The target is a DUF3447 domain-containing protein from Trichomonas vaginalis.

Target sequence: MSECLKIQEPDYDCMEYAIISHNIDFVTFLMNVYNIEIDLFYCGWFNNLESFLVYFDQTNDINKCFVDSAMFDTPSLLEYFLSHGANINEKDNNGRTALHIAVKIII

Starting antibody Fv, numbered sequentially along each chain: VH: EVKLLESGPGLVQPSQTLSLTCTVSGFSLSNKEVSWVRQPPGKGLEWIAAIYPDGTTSYNSALKSRLSINRDTSKSQVFLKMNSLQTEDTAIYFCTRNTYDFGIDYWGPGTMVTVSS VL: DIQMTQSPPSLSASLGDKVTITCQASQDVSGYLAWYQQKPGKAPRQLIRYGNKLYLGTPSRFSGSGSGRDFSFSISNVASEDIASYYCLQFGDSSTFGAGTKLEIK

Predicted structure:
């Protein structure tokens, strides 16, 4: 049994544990049953592309997903979002664009 | 269960250095940002410093020259130092946990610091 | 640092009213703005995340809107338990609170 289900109700920390462990069934359970949104920062931080794509499928937030996908070193994903209307100048909470993030990851 | 608890001296004299400790539990400092926020009596909230999961730091630019934030990840503790205290530094000091995309999600109860001779 | 202009500094409302508070950032902050409620003698709590999304457990009579520089926070059907101060927070590399809005019930 997941440690998160021993708590009265799951919270955002439960979702983070699901993302860290790459437990996509638990991620989708928390999202669909408890309406707990995926934090895309942790998807990138822990290299969980599968959970990132679940977020995109649910929200269709092209601009946020474009910027945050830069962490995955997957140029075809960036191209996909651009071809579907992403704003190339969209910024993350540190004021960085996807290009800025992608250049930093290369090193 | 996520908890943050501030501890500090309560009363300090002007020109001295404030040292505050935040003891955290229920999360790792390697995974979450911790900040300090203060509130003078009857006034608004003021963000003052943060330490990030990777150990880098950020400071309120108006206070930066007087501030230092550090941590001991193995003890689950975050430390704030503020030099050259003045009476206008009298405030409740809160330790906070932040998420990258959601903002501050947990607050400690705060500790009152009075700067008076 | 980013400047946050929150208005009004105080509001007086009747039970059942709708009230609106605004915050304006000195530069584009995308959606990285949250809203907090603080009752007297208590630490603040989060109500709104990422500009317009309810934080987990926030009643639906609270709402946020805006992105970029201009943000609004509203309480529909104001109740007596809504007596508090409300703050916006821009967050990122550094963070800045708005000056706050004190809500009173007349």
């Amino acid at each position: 049994m997941s440690e998160c289900l021993k708590i009265q109700e799951p919270d955002y920390d439960c979702m983070e544990y699901a993302i860290i462990s790459h437990n996509i069934d638990f991620v989708t359970f928390l999202m669909n049953v408890y309406n707990i949104e995926i934090d895309l920062f942790y998807c990138g931080w822990f290299n969980n592309l599968e959970s990132f794509l679940v977020y995109f499928d649910q929200t269709n937030d092209i601009n946020k997903c474009f910027v945050d996908s830069a962490m995955f070193d997957t140029p075809s994903l960036l191209e996909y979002f651009l071809s579907h209307g992403a704003n190339i100048n969209e910024k993350d909470n540190n004021g960085r664009t996807a290009l800025h993030i992608a250049v930093k990851i290369i090193i | 269960e996520v908890k943050l608890l501030e501890s500090g001296p309560g009363l300090v004299q002007p020109s001295q250095t404030l040292s505050l400790t935040c003891t955290v539990s229920g999360f790792s400092l390697s995974n979450k940002e911790v900040s300090w926020v203060r509130q003078p009596p009857g006034k608004g909230l003021e963000w003052i410093a943060a330490i990030y999961p990777d150990g880098t730091t950020s400071y309120n630019s108006a206070l930066k020259s007087r501030l230092s934030i550090n941590r001991d990840t193995s003890k689950s503790q975050v430390f704030l130092k503020m030099n050259s205290l003045q009476t206008e530094d009298t405030a409740i000091y809160f330790c906070t946990r932040n998420t990258y995309d959601f903002g501050i999600d947990y607050w400690g109860p705060g500790t009152m610091v009075t700067v008076s001779s | 640092d980013i400047q946050m202009t929150q208005s009004p500094p105080s509001l007086s409302a009747s039970l059942g009213d709708k009230v609106t508070i605004t915050c304006q950032a000195s530069q584009d902050v995308s959606g990285y703005l949250a809203w907090y409620q603080q009752k007297p003698g208590k630490a603040p709590r989060q109500l709104i995340r990422y500009g317009n999304k309810l934080y987990l457990g926030t009643p639906s009579r609270f709402s946020g809107s805006g992105s970029g520089r201009d943000f609004s926070f509203s309480i529909s059907n104001v109740a007596s338990e809504d007596i508090a101060s409300y703050y916006c927070l821009q967050f990122g590399d550094s963070s800045t609170f708005g000056a706050g809005t004190k809500l009173e019930i007349k």

Every structure and binding outcome here comes from computation, not from experiment.

Problem: What would you expect Y to F at position 100 of VH, in CDR-H3, to do to binding?

Solution: Probably weaken it, so the starting design remains the parent. VH Y100 rests against target F41 and N93 and hydrogen-bonds to N93. Phenylalanine keeps the ring and lacks only the hydroxyl, which suggests that this group helps anchor the loop. The variant cannot be placed reliably on the target, however, so its contacts are unknown.

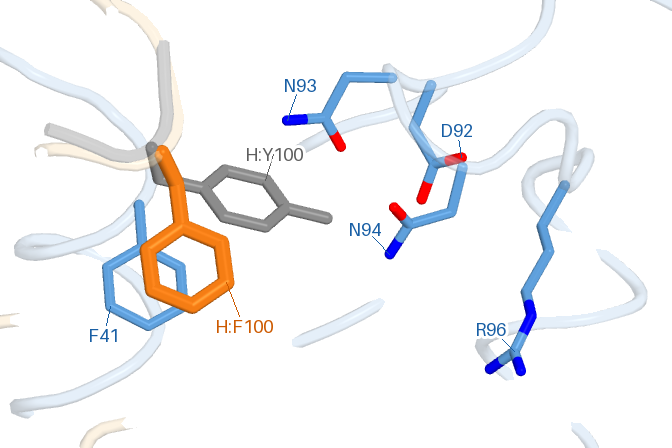
Y to F at VH 100 near target F41 and N93, with the old side chain gray, the new one orange and target residues blue. Only one of the repeated predictions is pictured each time, with dashes for its possible hydrogen bonds; the discussion ignores those that don't recur across predictions.

Problem: Would you keep or drop a design with T to R at position 99 of VH, in CDR-H3?

Solution: Keep it; predicted binding improves, and it becomes the parent. Threonine only grazes target E16 and D39. Arginine lies against target Y12 and forms salt bridges with D13, E16 and D39, so a long, positive side chain appears to suit this acidic patch. An unfavorable approach between VH D105 and target D13 also disappears.

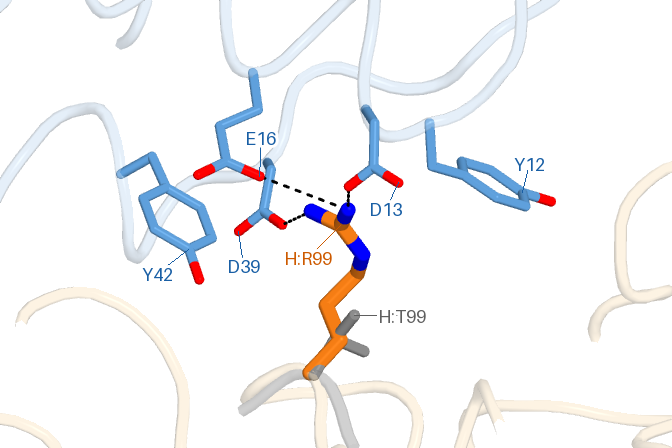
T to R at VH 99, with target Y12, D13, E16 and D39.

Problem: Does a design with Y to N at position 106 of VH, in CDR-H3, hold the target more tightly?

Solution: Seemingly not; its predicted grip stays similar, and the parent stands. Tyrosine merely brushes target D11 and D13, and asparagine makes no lasting contact. There is probably little to lose at this edge of the interface.

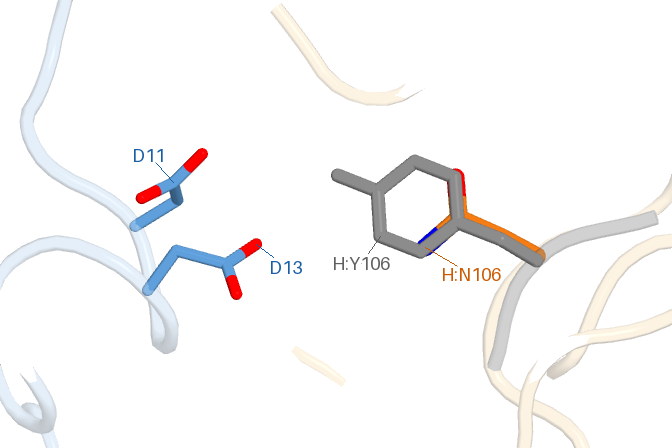
Y to N at VH 106, with target D11 and D13.

Problem: Would a design with N to R at position 31 of VH, in CDR-H1, outcompete the parent?

Solution: Yes, it is predicted to, and it takes over as parent. The backbone hydrogen bond to target Y42 survives, while the side chain trades contact with target F46 for I20 and W45. Arginine forms no salt bridge here, so its long hydrocarbon stem may be what suits this nonpolar surface. Contacts also rearrange around the target's K91 to N94 loop, which may contribute.

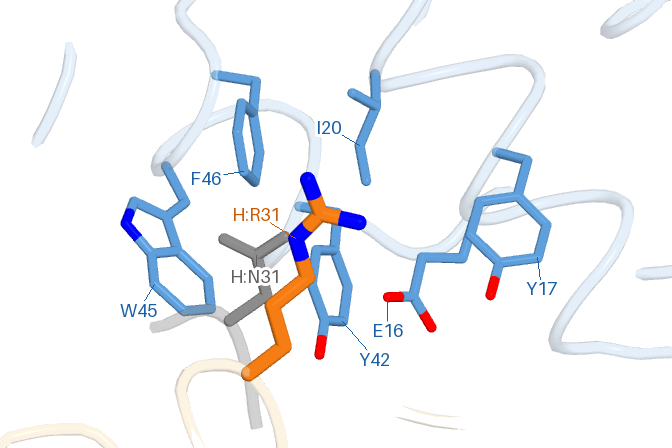
N to R at VH 31, with target I20, Y42, W45 and F46.

Problem: Should S to Q at position 30 of VL, in CDR-L1, go into affinity maturation?

Solution: Yes; it is predicted to boost binding and joins the parent. Serine hydrogen-bonds to target E90. Glutamine does too, but also lies along target K91 and bonds to its backbone, so the extra reach likely helps. Nearby, VL Y32 gains a hydrogen bond to target K64, although VL Y50 and D93 lose some packing.

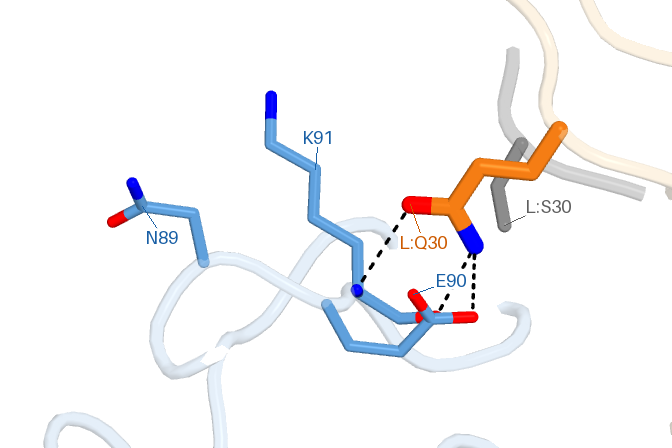
S to Q at VL 30, with target E90 and K91.

Problem: How would you expect D to I at position 93 of VL, in CDR-L3, to affect binding?

Solution: Probably very little, and the parent is unchanged. Aspartate hardly meets target N93 and N94, whereas isoleucine settles against N94. That gain may be offset as VH P53 loses contact with target W45, and VL Y32 its packing against target K91.

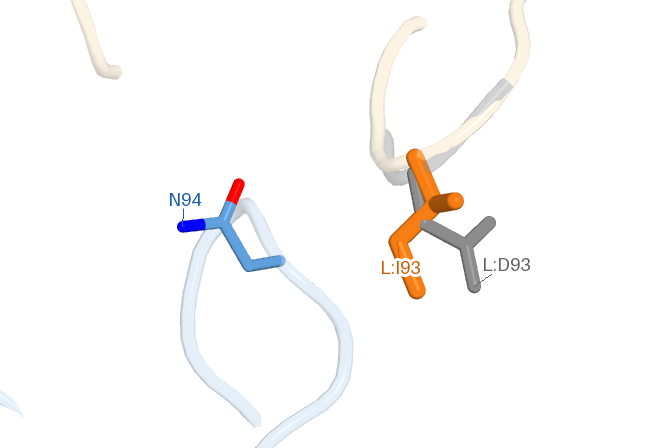
D to I at VL 93, with target N94.

Problem: Would you keep a design combining D to Y at position 101 of VH, in CDR-H3, with G to R at position 92 of VL, in CDR-L3?

Solution: Drop it; predicted binding suffers badly. VH D101 sits uncomfortably near the like-charged target D68, but has a salt bridge to target K64 and a backbone hydrogen bond to N93. Tyrosine touches K64 and D68 and hydrogen-bonds to D68, at the cost of both original bonds. VL R92 lies against target K91, also positive, where glycine only skimmed N93, and VL Q30 and Y32 each lose an interaction. Either swap, or both, could be responsible.

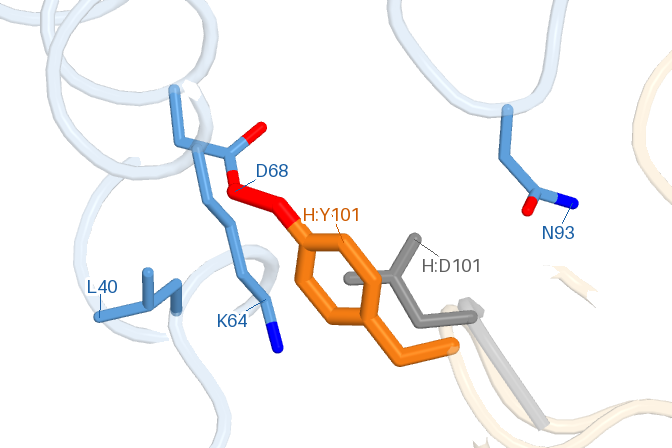
D to Y at VH 101, with target K64, D68 and N93.

Problem: Does R to Q at position 49 of VL, in the framework, tighten the hold on the target?

Solution: Seemingly not; the modelled grip loosens, so the parent keeps arginine. VL R49 leans on target Y12, hydrogen-bonds to it and forms a salt bridge with target E37. Glutamine retains only the hydrogen bond, and VH R99 loses its salt bridge to target D13. Arginine's charge and length probably both matter.

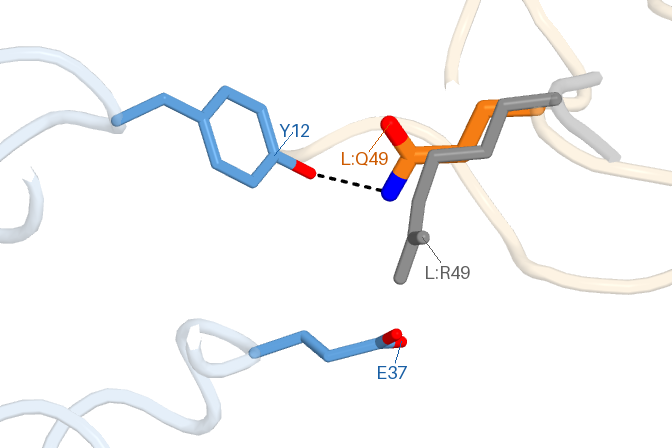
R to Q at VL 49, with target Y12 and E37.

Problem: Would F to H at position 102 of VH, in CDR-H3, together with D to I at position 93 of VL, outcompete the parent?

Solution: Yes, the pair is predicted to win, and both swaps enter the parent. Histidine rests against target Y12 just as phenylalanine does, while isoleucine again adds contact with target N94. Since the VL swap alone makes little difference on the same parent, the gain seems to need histidine, by itself or in combination. The contacts do not show why.

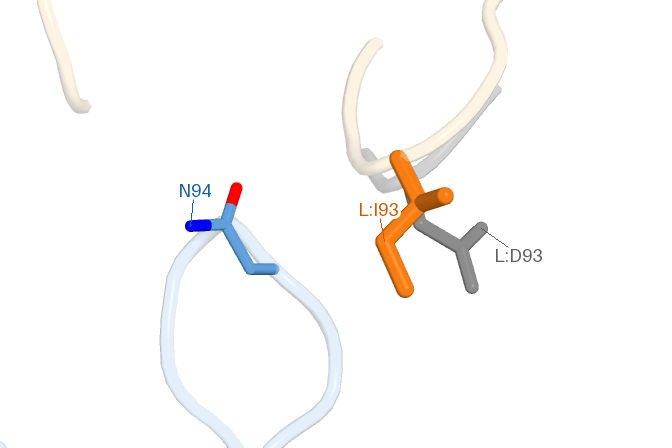
D to I at VL 93, with target N94.

Problem: Should R to H at position 49 of VL, paired with Y to F at position 50 in CDR-L2, go into affinity maturation?

Solution: No; predicted binding falls sharply. Histidine keeps the hydrogen bond to target Y12 but gives up arginine's packing and its salt bridge to E37. Phenylalanine sits closer against target K64 than tyrosine does, yet VH R99 loses its bridge to target D13, and VH Y100 its bonds to target D92 and N93. The glutamine result makes position 49 a suspect, though the swaps cannot be separated here.

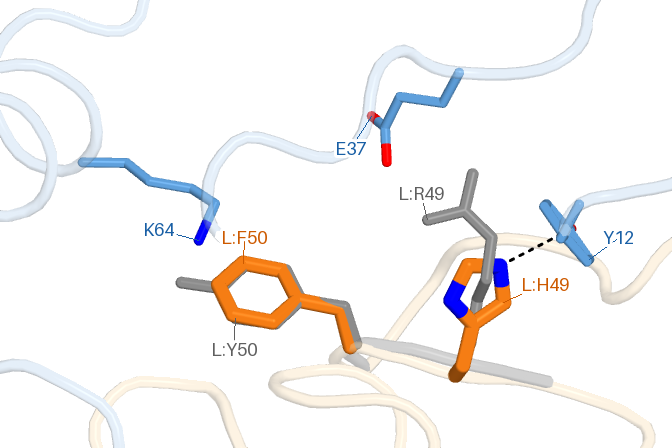
R to H at VL 49 and Y to F at VL 50, with target Y12, E37 and K64.

Problem: What would you expect from F to Y at position 91 of VL, in CDR-L3?

Solution: Probably no real change in binding, so the parent keeps phenylalanine. Both rings lie against target N93, and the variant adds a backbone hydrogen bond to it. An extra bond in a model need not bring an overall gain.

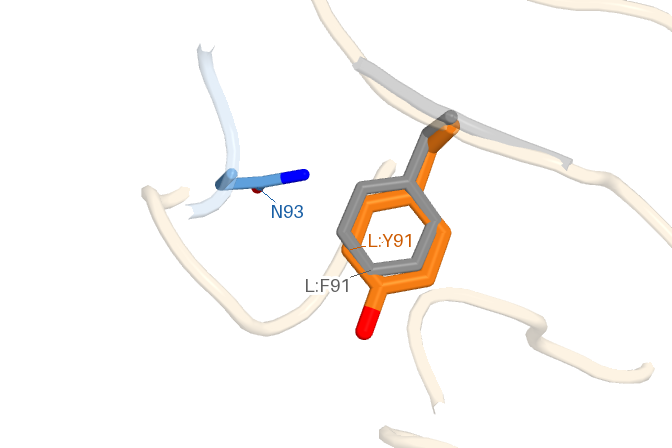
F to Y at VL 91, with target N93.

Problem: Would you keep or drop R to S at position 49 of VL?

Solution: Drop it; binding is predicted to suffer. Serine makes no stable contact, forfeiting arginine's hold on target Y12 and E37. VH R99 also loses its salt bridges to target D13 and E16, and new contacts from VH Y100 to target N94 do not make up for it. Each design lacking VL R49 disturbs VH R99, hinting that this framework residue helps position the wider interface.

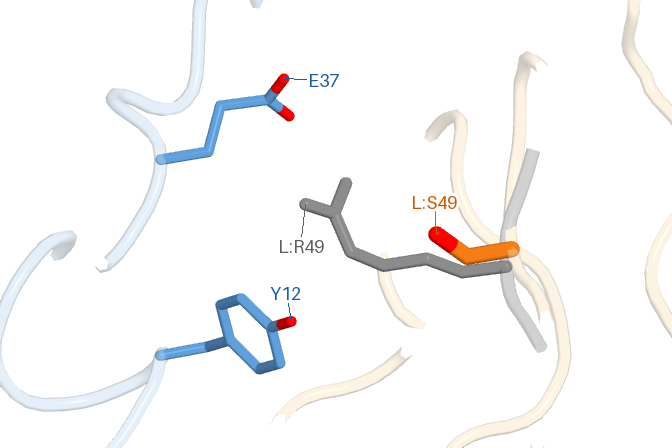
R to S at VL 49, with target Y12 and E37.

Problem: Does a design with Y to N at position 32 of VL, in CDR-L1, hold on more tightly?

Solution: Seemingly not; its predicted grip is weaker, and the parent stands. Tyrosine spreads across target K91, D92 and N93, hydrogen-bonding to K64 and to the backbone of K91 and N93. Asparagine makes only glancing contact with D92 and N93. It is polar too, but apparently too small to cover this loop.

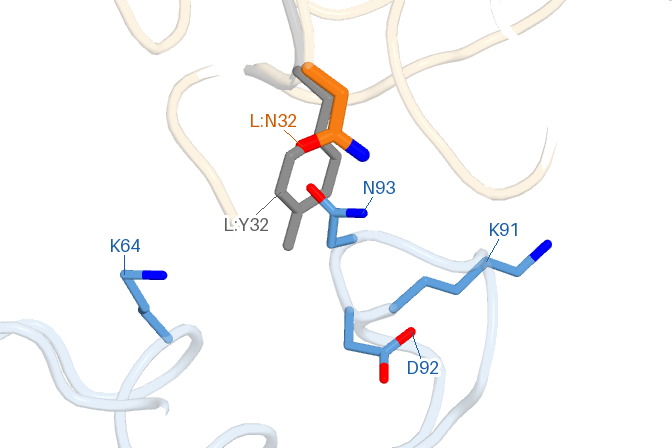
Y to N at VL 32, with target K64, K91, D92 and N93.

Problem: Would Y to R at position 106 of VH outcompete the parent?

Solution: Plausibly not; they look evenly matched in the prediction, so tyrosine stays. Arginine turns a faint contact with target D11 into a salt bridge, while VL I93 slips away from target N94. A bridge at the rim may be worth little because water competes for both charges.

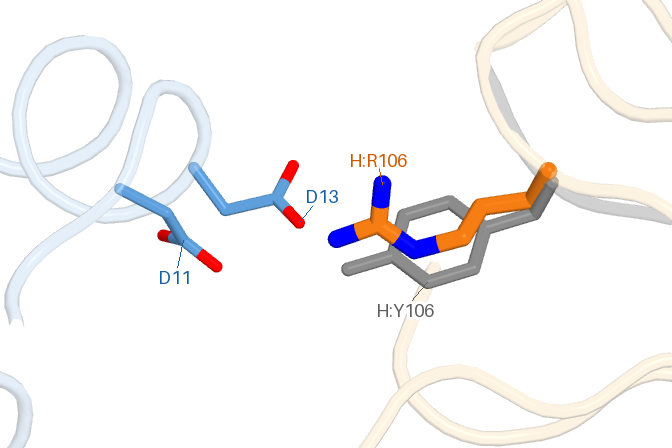
Y to R at VH 106, with target D11 and D13.

Problem: Should R to F at position 31 of VH, along with Q to S at position 30 of VL, go into affinity maturation?

Solution: No; together they are predicted to undermine binding. Phenylalanine nestles against target W45 and F46, but the backbone bond to Y42 disappears. Serine keeps the bond to target E90 and loses glutamine's hold on K91. VH D101 also moves near the like-charged target D39. Undoing the earlier gain at VL 30 could account for the decline, so phenylalanine's own effect is unresolved.

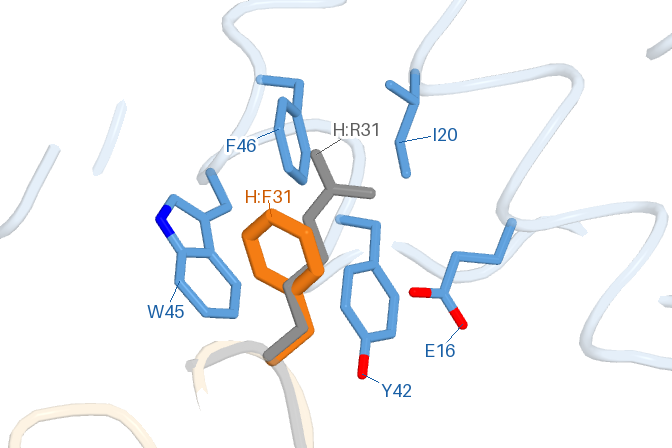
R to F at VH 31, with target Y42, W45 and F46.

Problem: What might H to Y at position 102 of VH do to the strength of binding?

Solution: Probably next to nothing, and histidine remains in the parent. Either ring rests against target Y12, although with tyrosine VL R49 no longer presses against that residue. The site seems to accept either polar ring.

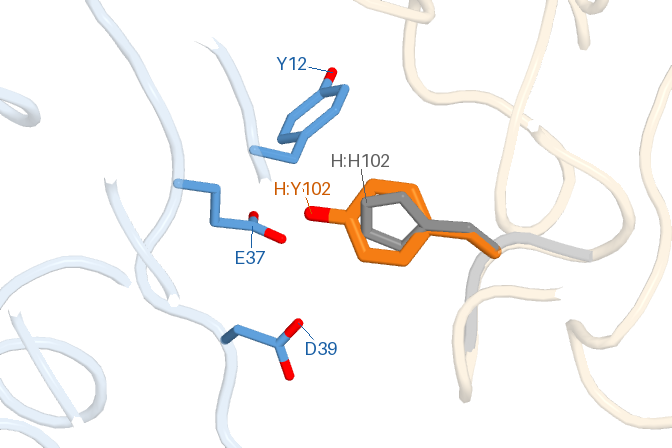
H to Y at VH 102, with target Y12, E37 and D39.

Problem: Would you keep or drop Y to K at position 100 of VH?

Solution: Drop it; predicted binding suffers. Lysine still lies against target F41 and N93 and hydrogen-bonds to N93 and N94, but loses tyrosine's bonds to D92 and the N93 backbone. VH D101 also loses its bond to target N93, and VL Y32 its bond to target K64. Taken with the phenylalanine result, this suggests the site prefers a rigid ring and a hydroxyl together.

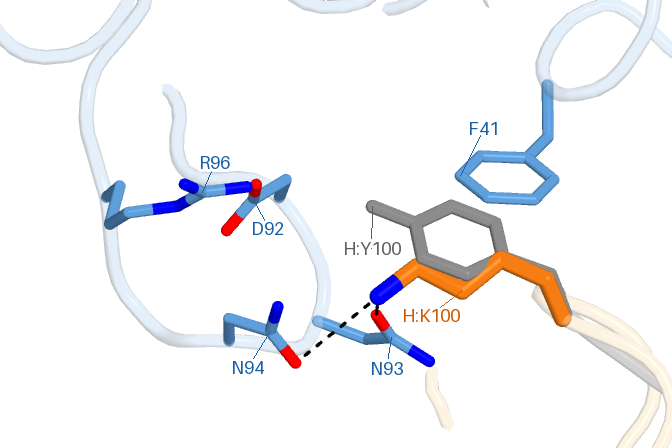
Y to K at VH 100, with target F41, D92, N93 and N94.

The best design carries N to R at position 31, T to R at 99 and F to H at 102 in VH, with S to Q at 30 and D to I at 93 in VL. It is predicted to bind far better than the starting design, through a confidently modelled interface.

Its sequence: VH: EVKLLESGPGLVQPSQTLSLTCTVSGFSLSRKEVSWVRQPPGKGLEWIAAIYPDGTTSYNSALKSRLSINRDTSKSQVFLKMNSLQTEDTAIYFCTRNRYDHGIDYWGPGTMVTVSS VL: DIQMTQSPPSLSASLGDKVTITCQASQDVQGYLAWYQQKPGKAPRQLIRYGNKLYLGTPSRFSGSGSGRDFSFSISNVASEDIASYYCLQFGISSTFGAGTKLEIK

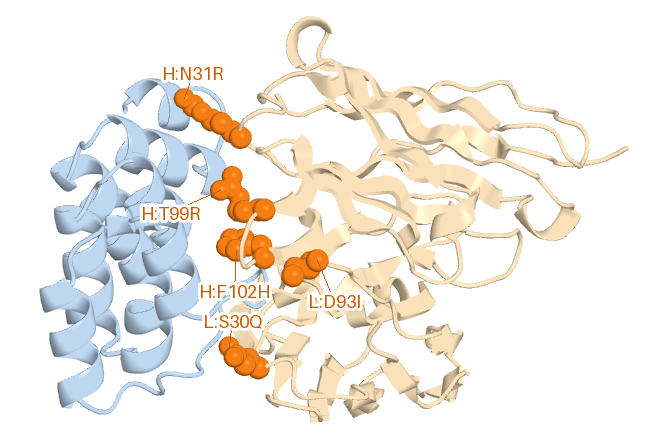
The whole final complex, with the target pale blue, the binder pale orange and the side chains that differ from the start as orange spheres.

The predictions favor long, positive side chains facing the target's acidic residues: VH R99 at D13, E16 and D39, alongside VH K32 and R97, and VL R49 at E37, alongside VL K53. Around target Y12 they favor a polar ring, H or Y, at VH 102, judged only with VL I93 present. Near target Y42 and W45, arginine does better than asparagine at VH 31.

Along the target's E90 to N94 loop, they favor side chains that both cover surface and hydrogen-bond: tyrosine at VH 100 and VL 32, and glutamine at VL 30. VH 106, VL 91 and VL 93 tolerate the single swaps tried, with no clear predicted benefit.

They argue against replacing VL R49 with shorter, uncharged residues, shrinking VL Y32, or taking the ring or hydroxyl from VH Y100. They also disfavor pairing tyrosine at VH 101 with arginine at VL 92, a combination that sacrifices the salt bridge to target K64.